Side-chain swaps in an antibody against a bacterial acyltransferase

Target acyltransferase: MAIYGIGAYYQTDVSQDFINNNLVGTGWSINDAPEIHAYIRTLKVGDIVYIKSYSPSSPDIIVKGIGIIRDHIIISNSYVTCGRNVIWKNTEEIRVQKPSEKNNVRANTLYEEFHPDVQKFILNNI

Starting antibody Fv, heavy and light variable domains: VH: QVQLQESGPGLVKPSETLSLTCTVSGFSVSSYHLHWVRQAPGKGLEWLGVIYNDGRTDYNTPFTSRLTISVDTSKNQFSLKLSSVTAADTAVYYCARSGTSILDHWGQGTLVTVSS VL: EIVLTQSPDFQSVTPKEKVTITCRASQSINKSLHWYQQKPDQSPKLLIKHASELESGIPSRFSGSGSGTDFTLTINSLEAEDAATYYCQQTRSGLNTFGQGTKLEIK

Here is the predicted structure of the unmutated complex.
């Protein structure tokens, strides 16, 4: 079981679309972001994902949803070019102080969360 | 300013192919999903299909054998071809865009009449 | 396949009245329900997204509510310019379906 952060900004904030449709994924084409597509395909059932958003005026990571990868099915639809089904556990917007070691949290990236303070925060709010 | 404008022949003969172009400005066709929707006179909205920003297409089930949606990125345009038309295909045709799924900008619509 | 059923099909209303239009989905669509207004001889215009989020530039007399299968569009003090046909749309998992429409006429 691992914890992943994923961005949800594609021309606008699409986190509500992810929440309403029980999914996460990328809006980038495979040609533009082949490594993100490969990453999404490797997520395991039971892995924890959280939707992250940046705040230009805040040192915080904005968490818009915390959920669990539901199954092995790869989704391709209007919301995502490549994505996964999610069981949402917490959909309230909450904030965690960005650790000093994390200098750059980009809106449209997928990353495994290794920072113990962020992991603890996510696990405490699921 | 975001704008979409349909163009093409207003009259098409039965059994021929209906062909329309949507010219857009204020955004790139490669950045949004691009839809066609039609409305027969006095009737409701009927979604025809979409071409996604990555080139994939989805068509409404009744149209899968007759409908082609394509994009021309160099002209910032996308198009509709509907083959083997009948009088039942007489409608106002709209182009529209979405970021993910919501049709937030629409063209004016163009009436296409299928008549012998 | 998700079917959207609107009620009523048609309603004749008096200015300044409160008007409620409903949309029922054949299965749960969470909040993936959006409302459009189409005035006579015009293209549709987005009013409300995600069941209750008012689109920029839309008058505050319009509001939406609901989740799951039952949704409402409310016009709190009807204006003459609100004479139009109203459509709900569902977008669950990228599928697109419109309701059959509700036509409002002003006396």
């Amino acid at each position: 079981m691992a914890i992943y952060g994923i961005g949800a900004y594609y021309q606008t904030d699409v986190s509500q679309d992810f929440i309403n449709n029980n999914l996460v994924g990328t809006g980038w084409s495979i040609n533009d972001a082949p490594e993100i597509h490969a990453y999404i395909r490797t997520l395991k059932v039971g892995d924890i994902v959280y939707i992250k958003s940046y705040s230009p005026s805040s040192p915080d990571i904005i968490v818009k949803g915390i959920g669990i990868i539901r199954d092995h099915i790869i989704i391709s639809n209007s919301y995502v070019t490549c994505g996964r089904n999610v069981i949402w556990k917490n959909t309230e917007e909450i904030r965690v102080q960005k650790p000093s070691e994390k200098n750059n949290v980009r809106a449209n990236t997928l990353y495994e969360e290794f920072h113990p303070d962020v992991q603890k925060f996510i696990l405490n709010n699921i | 300013q975001v704008q979409l404008q349909e163009s093409g022949p207003g009259l098409v003969k039965p059994s021929e192919t209906l062909s329309l172009t949507c010219t857009v400005s204020g955004f790139s066709v490669s950045s949004y999903h691009l839809h066609w929707v039609r409305q027969a006179p006095g009737k409701g909205l009927e979604w025809l299909g979409v071409i996604y920003n990555d080139g994939r297409t989805d068509y409404n089930t009744p149209f899968t054998s007759r409908l082609t949606i394509s994009v021309d990125t160099s002209k910032n345009q996308f198009s509709l071809k509907l083959s083997s038309v009948t009088a039942a295909d007489t409608a106002v045709y709209y182009c529209a865009r979405s970021g993910t799924s919501i049709l937030d900008h629409w063209g004016q619509g163009t009436l296409v009449t299928v008549s012998s | 396949e998700i079917v959207l059923t609107q009620s009523p099909d048609f309603q004749s209303v008096t200015p300044k009245e409160k008007v409620t239009i409903t949309c029922r989905a054949s299965q749960s669509i969470n909040k993936s329900l959006h409302w459009y207004q189409q005035k006579p001889d015009q293209s549709p215009k987005l009013l409300i997204k995600h069941a209750s989020e008012l689109e920029s530039g839309i008058p505050s007399r319009f509001s939406g509510s609901g989740s799951g299968t039952d949704f409402t569009l409310t016009i709190n003090s009807l204006e003459a310019e609100d004479a139009a046909t109203y459509y709900c749309q569902q977008t669950r998992s990228g599928l697109n379906t419109f309701g059959q429409g509700t036509k409002l006429e002003i006396k």

The site combined a helical patch of the target (Gln16, Asp17, Asn20 and Asn21) with loops around Gln11, Gly27 and Ser76 to Val80, and the strand residue Thr81. In the starting design, heavy CDR-H3 lay against target Val14, Asp17 and Tyr79, while heavy CDR-H2 faced the stretch from Ser76 to Thr81. The light chain met the helical patch and target Tyr79.

Residues are numbered sequentially along each chain, not by an antibody scheme. All structures and outcomes were computational predictions, not experimental measurements. Each trial made one swap in the reference, meaning the best design up to that point.

1. Heavy G99M improved the modelled interface and became the reference. Glycine at this CDR-H3 position had made no lasting contact, whereas methionine lay against target Tyr10, Gln11 and Thr12. Its long, flexible, nonpolar side chain probably covered surface that glycine could not reach. The antibody also shifted: heavy His33 left target Ser78, heavy Tyr52 left target Asn77, and the backbone of light Arg92 gained a hydrogen bond to target Tyr79.

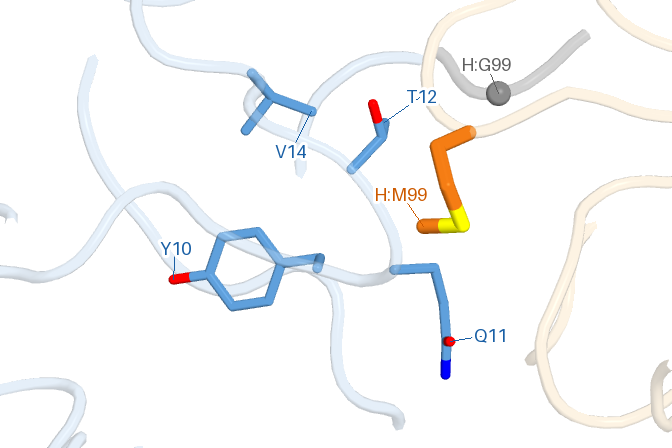
Heavy G99M beside target Tyr10, Gln11, Thr12 and Val14, with the old residue in gray, the new one in orange and the target in blue. The close-ups each come from a single predicted structure, whose polar contacts are dashed; only those that persist from model to model count as bonds in the text.

2. Heavy D54S scored far below the reference and was dropped. The CDR-H2 aspartate had rested against target Thr81, and with serine the antibody could not be placed reliably. Serine is shorter and uncharged, so lost reach or lost charge may have been responsible.

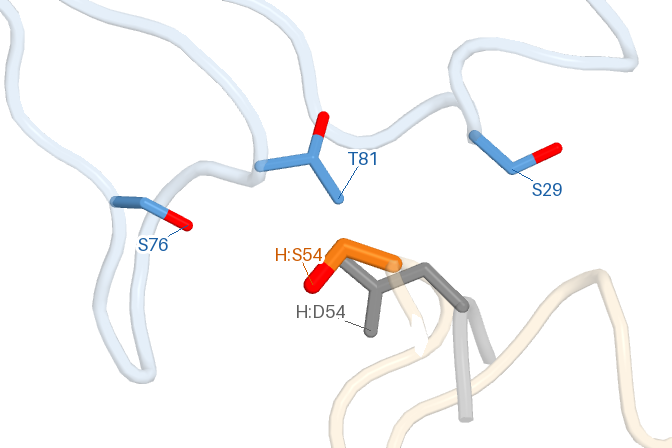
Heavy D54S with target Ser29, Ser76 and Thr81.

3. Heavy N53Y scored about level with the reference, so asparagine stayed. Both residues hydrogen-bonded from CDR-H2 to the backbone of target Gly27, and tyrosine also leaned on that glycine. Heavy-chain hydrogen bonds to target Gln11 and Ser78 appeared, while the one from light Arg92 to target Tyr79 disappeared. There seemed to be room for a ring, but the added contacts brought no net benefit.

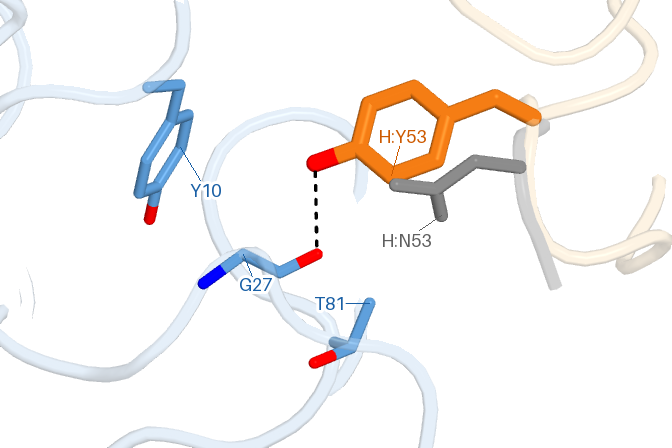
Heavy N53Y near target Tyr10, Gly27 and Thr81.

4. Light G94N was expected to enhance affinity and was carried forward. The CDR-L3 glycine had only grazed target Ser78. Asparagine settled against target Asn77 and Ser78 and hydrogen-bonded to the serine's backbone and side chain, although light Arg92 lost its bond to target Tyr79. An amide suits such a polar loop, but replacing glycine can also steady a backbone, and this trial could not separate the two effects.

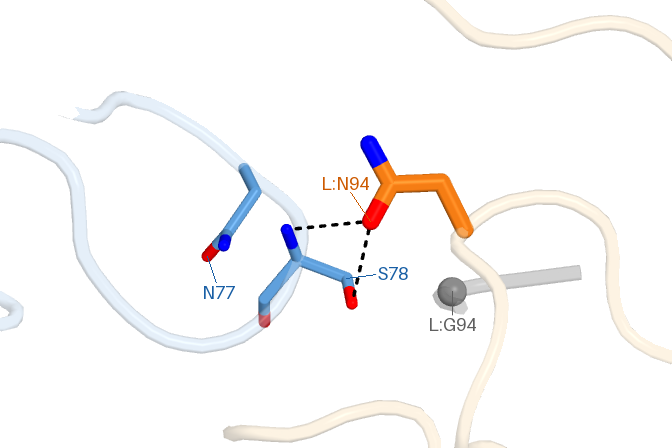
Light G94N beside target Asn77 and Ser78.

5. With heavy Y32T, the modelled interface deteriorated sharply, and tyrosine was kept. The CDR-H1 ring had pressed against target Gln11, which the shorter threonine scarcely reached. Heavy Met99 also lost contact with target Tyr10, suggesting that the ring helped support this side of the interface. New contacts from heavy His33 and Ser101 around target Ser78 and Tyr79 did not compensate.

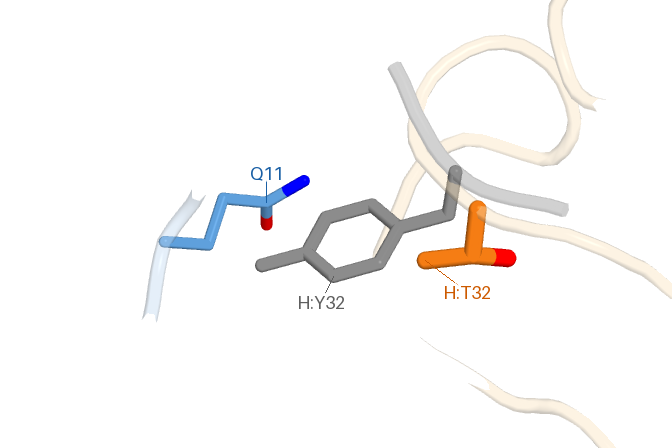
Heavy Y32T next to target Gln11.

6. Heavy D54Q made the antibody much less likely to bind, by the model, and was set aside. Aspartate had touched target Ser29 and Thr81, while glutamine kept Thr81 and hydrogen-bonded to target Ser76. The antibody moved and gained other contacts, but heavy Arg56 lost its bonds to target Ser76 and Asn77, and heavy Met99 left target Thr12. Since both a shorter and a longer neutral residue fared poorly, aspartate's size, its charge or both probably mattered.

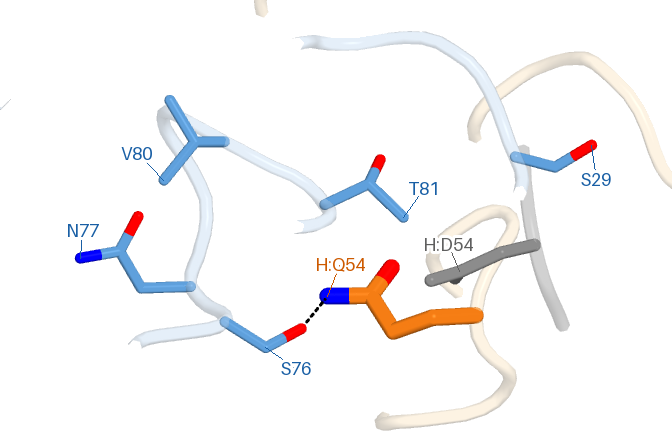
Heavy D54Q among target Ser29, Ser76, Asn77, Val80 and Thr81.

7. Heavy Y52R was expected to reduce affinity greatly, leaving the reference unchanged. Tyrosine in CDR-H2 had lain against target Ser78. Arginine instead contacted target Asn77 and hydrogen-bonded to its backbone. That bond apparently could not replace the fit of a flat ring, and another positive charge in the loop carrying heavy Arg56 may have added to the cost.

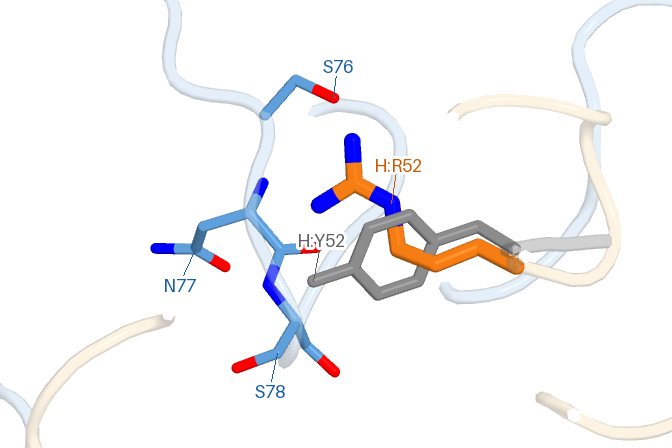
Heavy Y52R with target Ser76, Asn77 and Ser78.

8. Light S32N scored above the reference and took its place. Serine and asparagine at this CDR-L1 position both hydrogen-bonded to target Asn21, so the contacts alone did not explain the gain. The slightly longer amide may have met its partner at a more comfortable distance or angle.

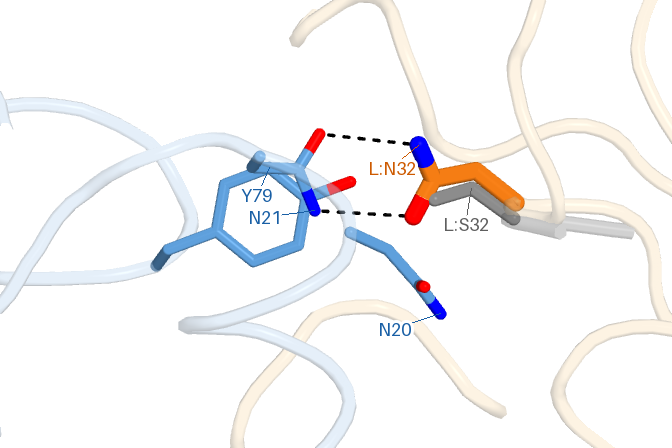
Light S32N near target Asn20, Asn21 and Tyr79.

9. After heavy I102D, the modelled interface deteriorated, so isoleucine remained. It had brushed target Asp17 from CDR-H3, whereas aspartate found no stable partner, possibly because the two acids repelled each other. Heavy His33 and Thr100 gained bonds to target Ser78, but light Asn94 lost its own, and light Asn30 no longer rested on target Asn20.

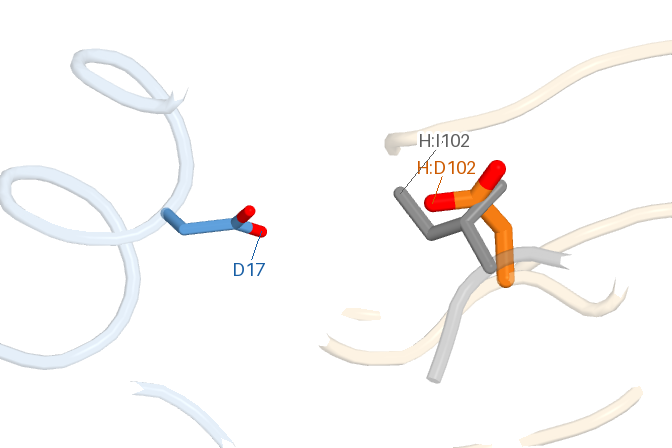
Heavy I102D and target Asp17.

10. Heavy T100F scored far below the reference and was discarded. The CDR-H3 threonine had nestled among target Val14, Asp17 and Tyr79, hydrogen-bonding to Asp17. Phenylalanine touched the same residues and also target Phe18, but had no hydroxyl for that bond. Its neighbour, heavy Met99, came away from target Gln11 and Thr12, which suggested that the ring was too bulky for the space.

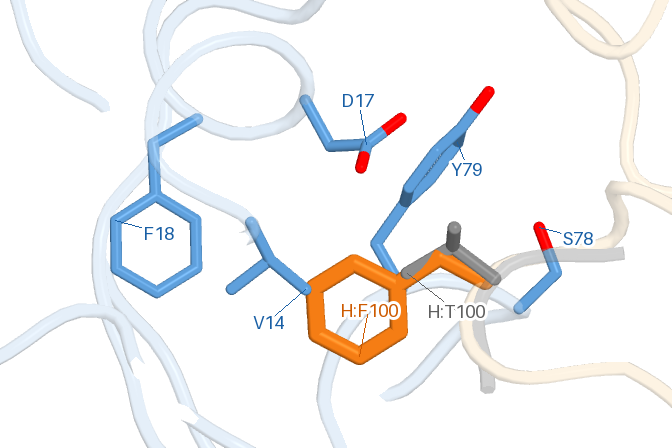
Heavy T100F among target Val14, Asp17, Phe18, Ser78 and Tyr79.

11. Heavy M99D left the antibody far less likely to bind, by the model, and methionine was retained. It had stretched along target Tyr10, Gln11 and Thr12, whereas the aspartate variant gave no trustworthy arrangement of the complex. Even with glycine the antibody had found a place on the target, so the likely problem went beyond lost contact to the cost of burying a charge.

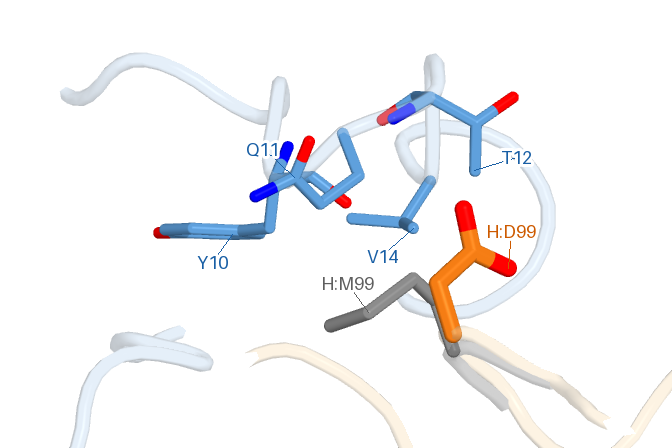
Heavy M99D laid onto the earlier design's pose, with target Tyr10, Gln11, Thr12 and Val14.

12. For heavy R56Y, a large reduction in affinity was expected, and the swap was not kept. The CDR-H2 arginine had hydrogen-bonded to target Ser76 and the backbone of Asn77. With tyrosine, the antibody's position became uncertain. A rigid ring with a single hydroxyl presumably could not mimic arginine's flexible reach and multiple hydrogen-bond donors.

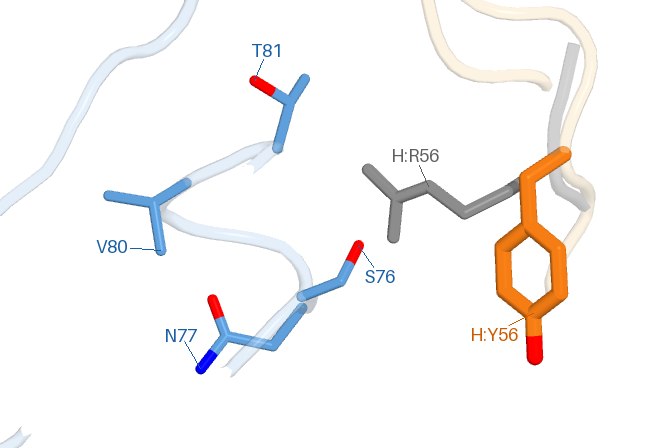
Heavy R56Y overlaid on the earlier design's pose, with target Ser76, Asn77, Val80 and Thr81.

13. Light T91I caused the modelled interface to deteriorate severely, so threonine stayed. This CDR-L3 residue had hydrogen-bonded to target Tyr79 through both backbone and side chain, and isoleucine kept only the backbone bond. Light Asn30 and His50 also eased away from target Asn20 and Asp17, respectively, despite heavy-chain gains at target Ser78 and Tyr79. Both side chains are branched, so the missing hydroxyl or the extra bulk was the probable cause.

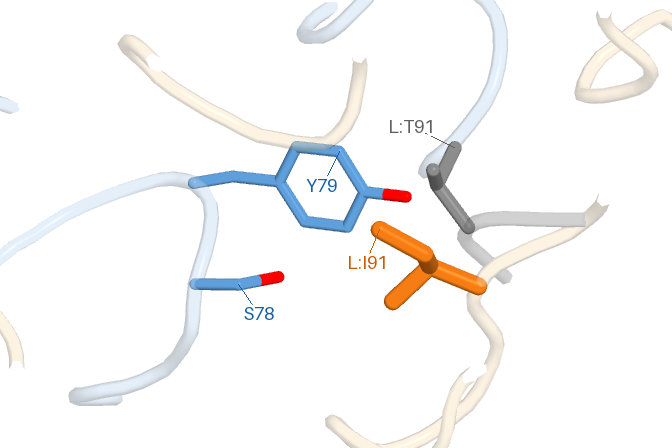
Light T91I beside target Ser78 and Tyr79.

14. Light N32Q scored far below the reference, which kept its asparagine. Glutamine carries the same amide on a chain one carbon longer, yet it lost the bond to target Asn21 and formed no lasting replacement. The antibody shifted, and light Thr91 lost its side-chain bond to target Tyr79. Length therefore appeared to be critical here.

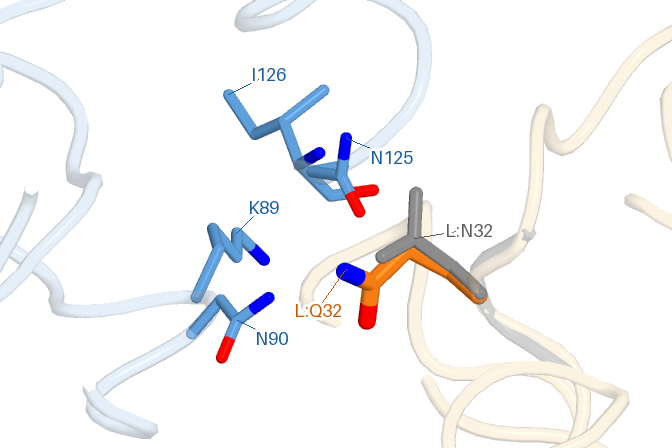
Light N32Q with the old binder laid onto the new pose, showing target Lys89, Asn90, Asn125 and Ile126.

15. With light N32Y, the antibody was much less likely to bind, by the model, and the reference stood. Asparagine had bonded to target Asn21, but the tyrosine variant could not be positioned with confidence. Taken with the serine and glutamine results, this suggested room for only a short polar side chain against the helical patch.

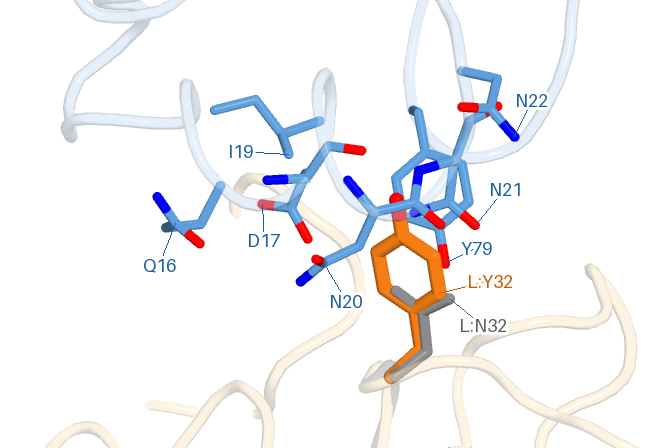
Light N32Y placed on the earlier design's pose, with target residues including Asp17, Asn20, Asn21 and Tyr79.

16. Light N94S left the expected affinity about unchanged, and asparagine was retained. Serine only skimmed target Ser78, giving up the hydrogen bonds to it and the contact with target Asn77. Light Thr91 also lost its side-chain bond to target Tyr79. The contacts did not explain why these losses cost so little. The earlier gain at light 94 may have come largely from replacing glycine, and the penalty for light T91I probably involved more than a lost bond.

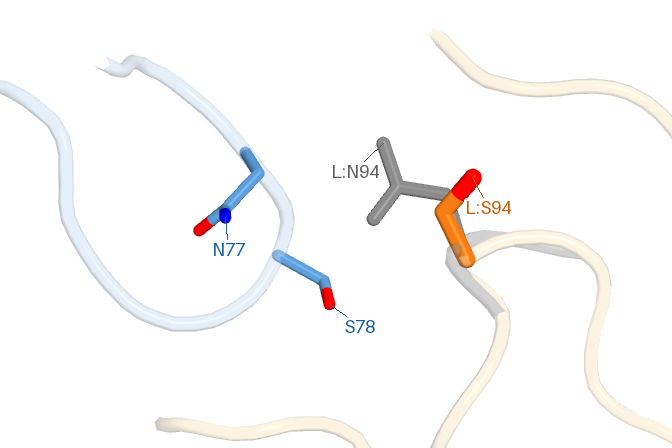
Light N94S next to target Asn77 and Ser78.

The best design of the series carried heavy G99M, light G94N and light S32N. It scored far above the starting design, and its interface was predicted with confidence.

Final sequence: VH: QVQLQESGPGLVKPSETLSLTCTVSGFSVSSYHLHWVRQAPGKGLEWLGVIYNDGRTDYNTPFTSRLTISVDTSKNQFSLKLSSVTAADTAVYYCARSMTSILDHWGQGTLVTVSS VL: EIVLTQSPDFQSVTPKEKVTITCRASQSINKNLHWYQQKPDQSPKLLIKHASELESGIPSRFSGSGSGTDFTLTINSLEAEDAATYYCQQTRSNLNTFGQGTKLEIK

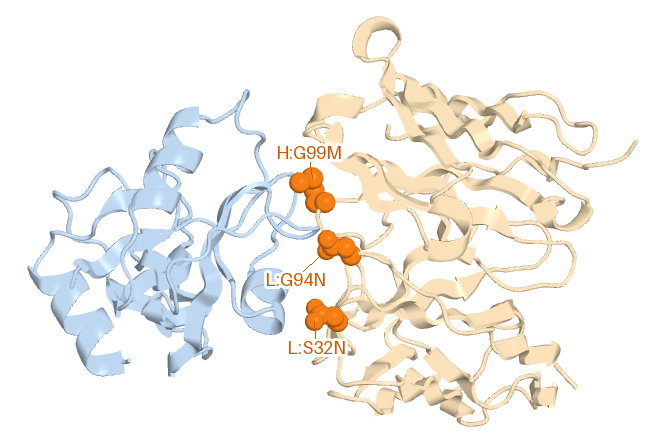
The whole final complex, with the target in pale blue, the antibody in pale orange and the side chains that differ from the start as orange spheres.

On the heavy chain, the predictions favored a long nonpolar Met99 along target Tyr10 to Thr12, the ring of Tyr32 on target Gln11, and a compact, hydroxyl-bearing Thr100 among target Val14, Asp17 and Tyr79. Facing target Ser76 to Thr81, they preferred an aromatic heavy Tyr52, a short acidic Asp54 and the long hydrogen-bond donor Arg56. Heavy 53 accepted either asparagine or tyrosine.

On the light chain, they favored small polar side chains: Asn32 at target Asn21, Thr91 at target Tyr79, and asparagine or serine at position 94 near target Ser78. Light Asn30 and His50 also contacted the helical patch but were not varied. The changes to avoid, by these predictions, were acids at heavy 99 or 102, extra bulk at heavy 100, light 32 or light 91, and giving up the rings at heavy 32 and 52 or the charged residues at heavy 54 and 56.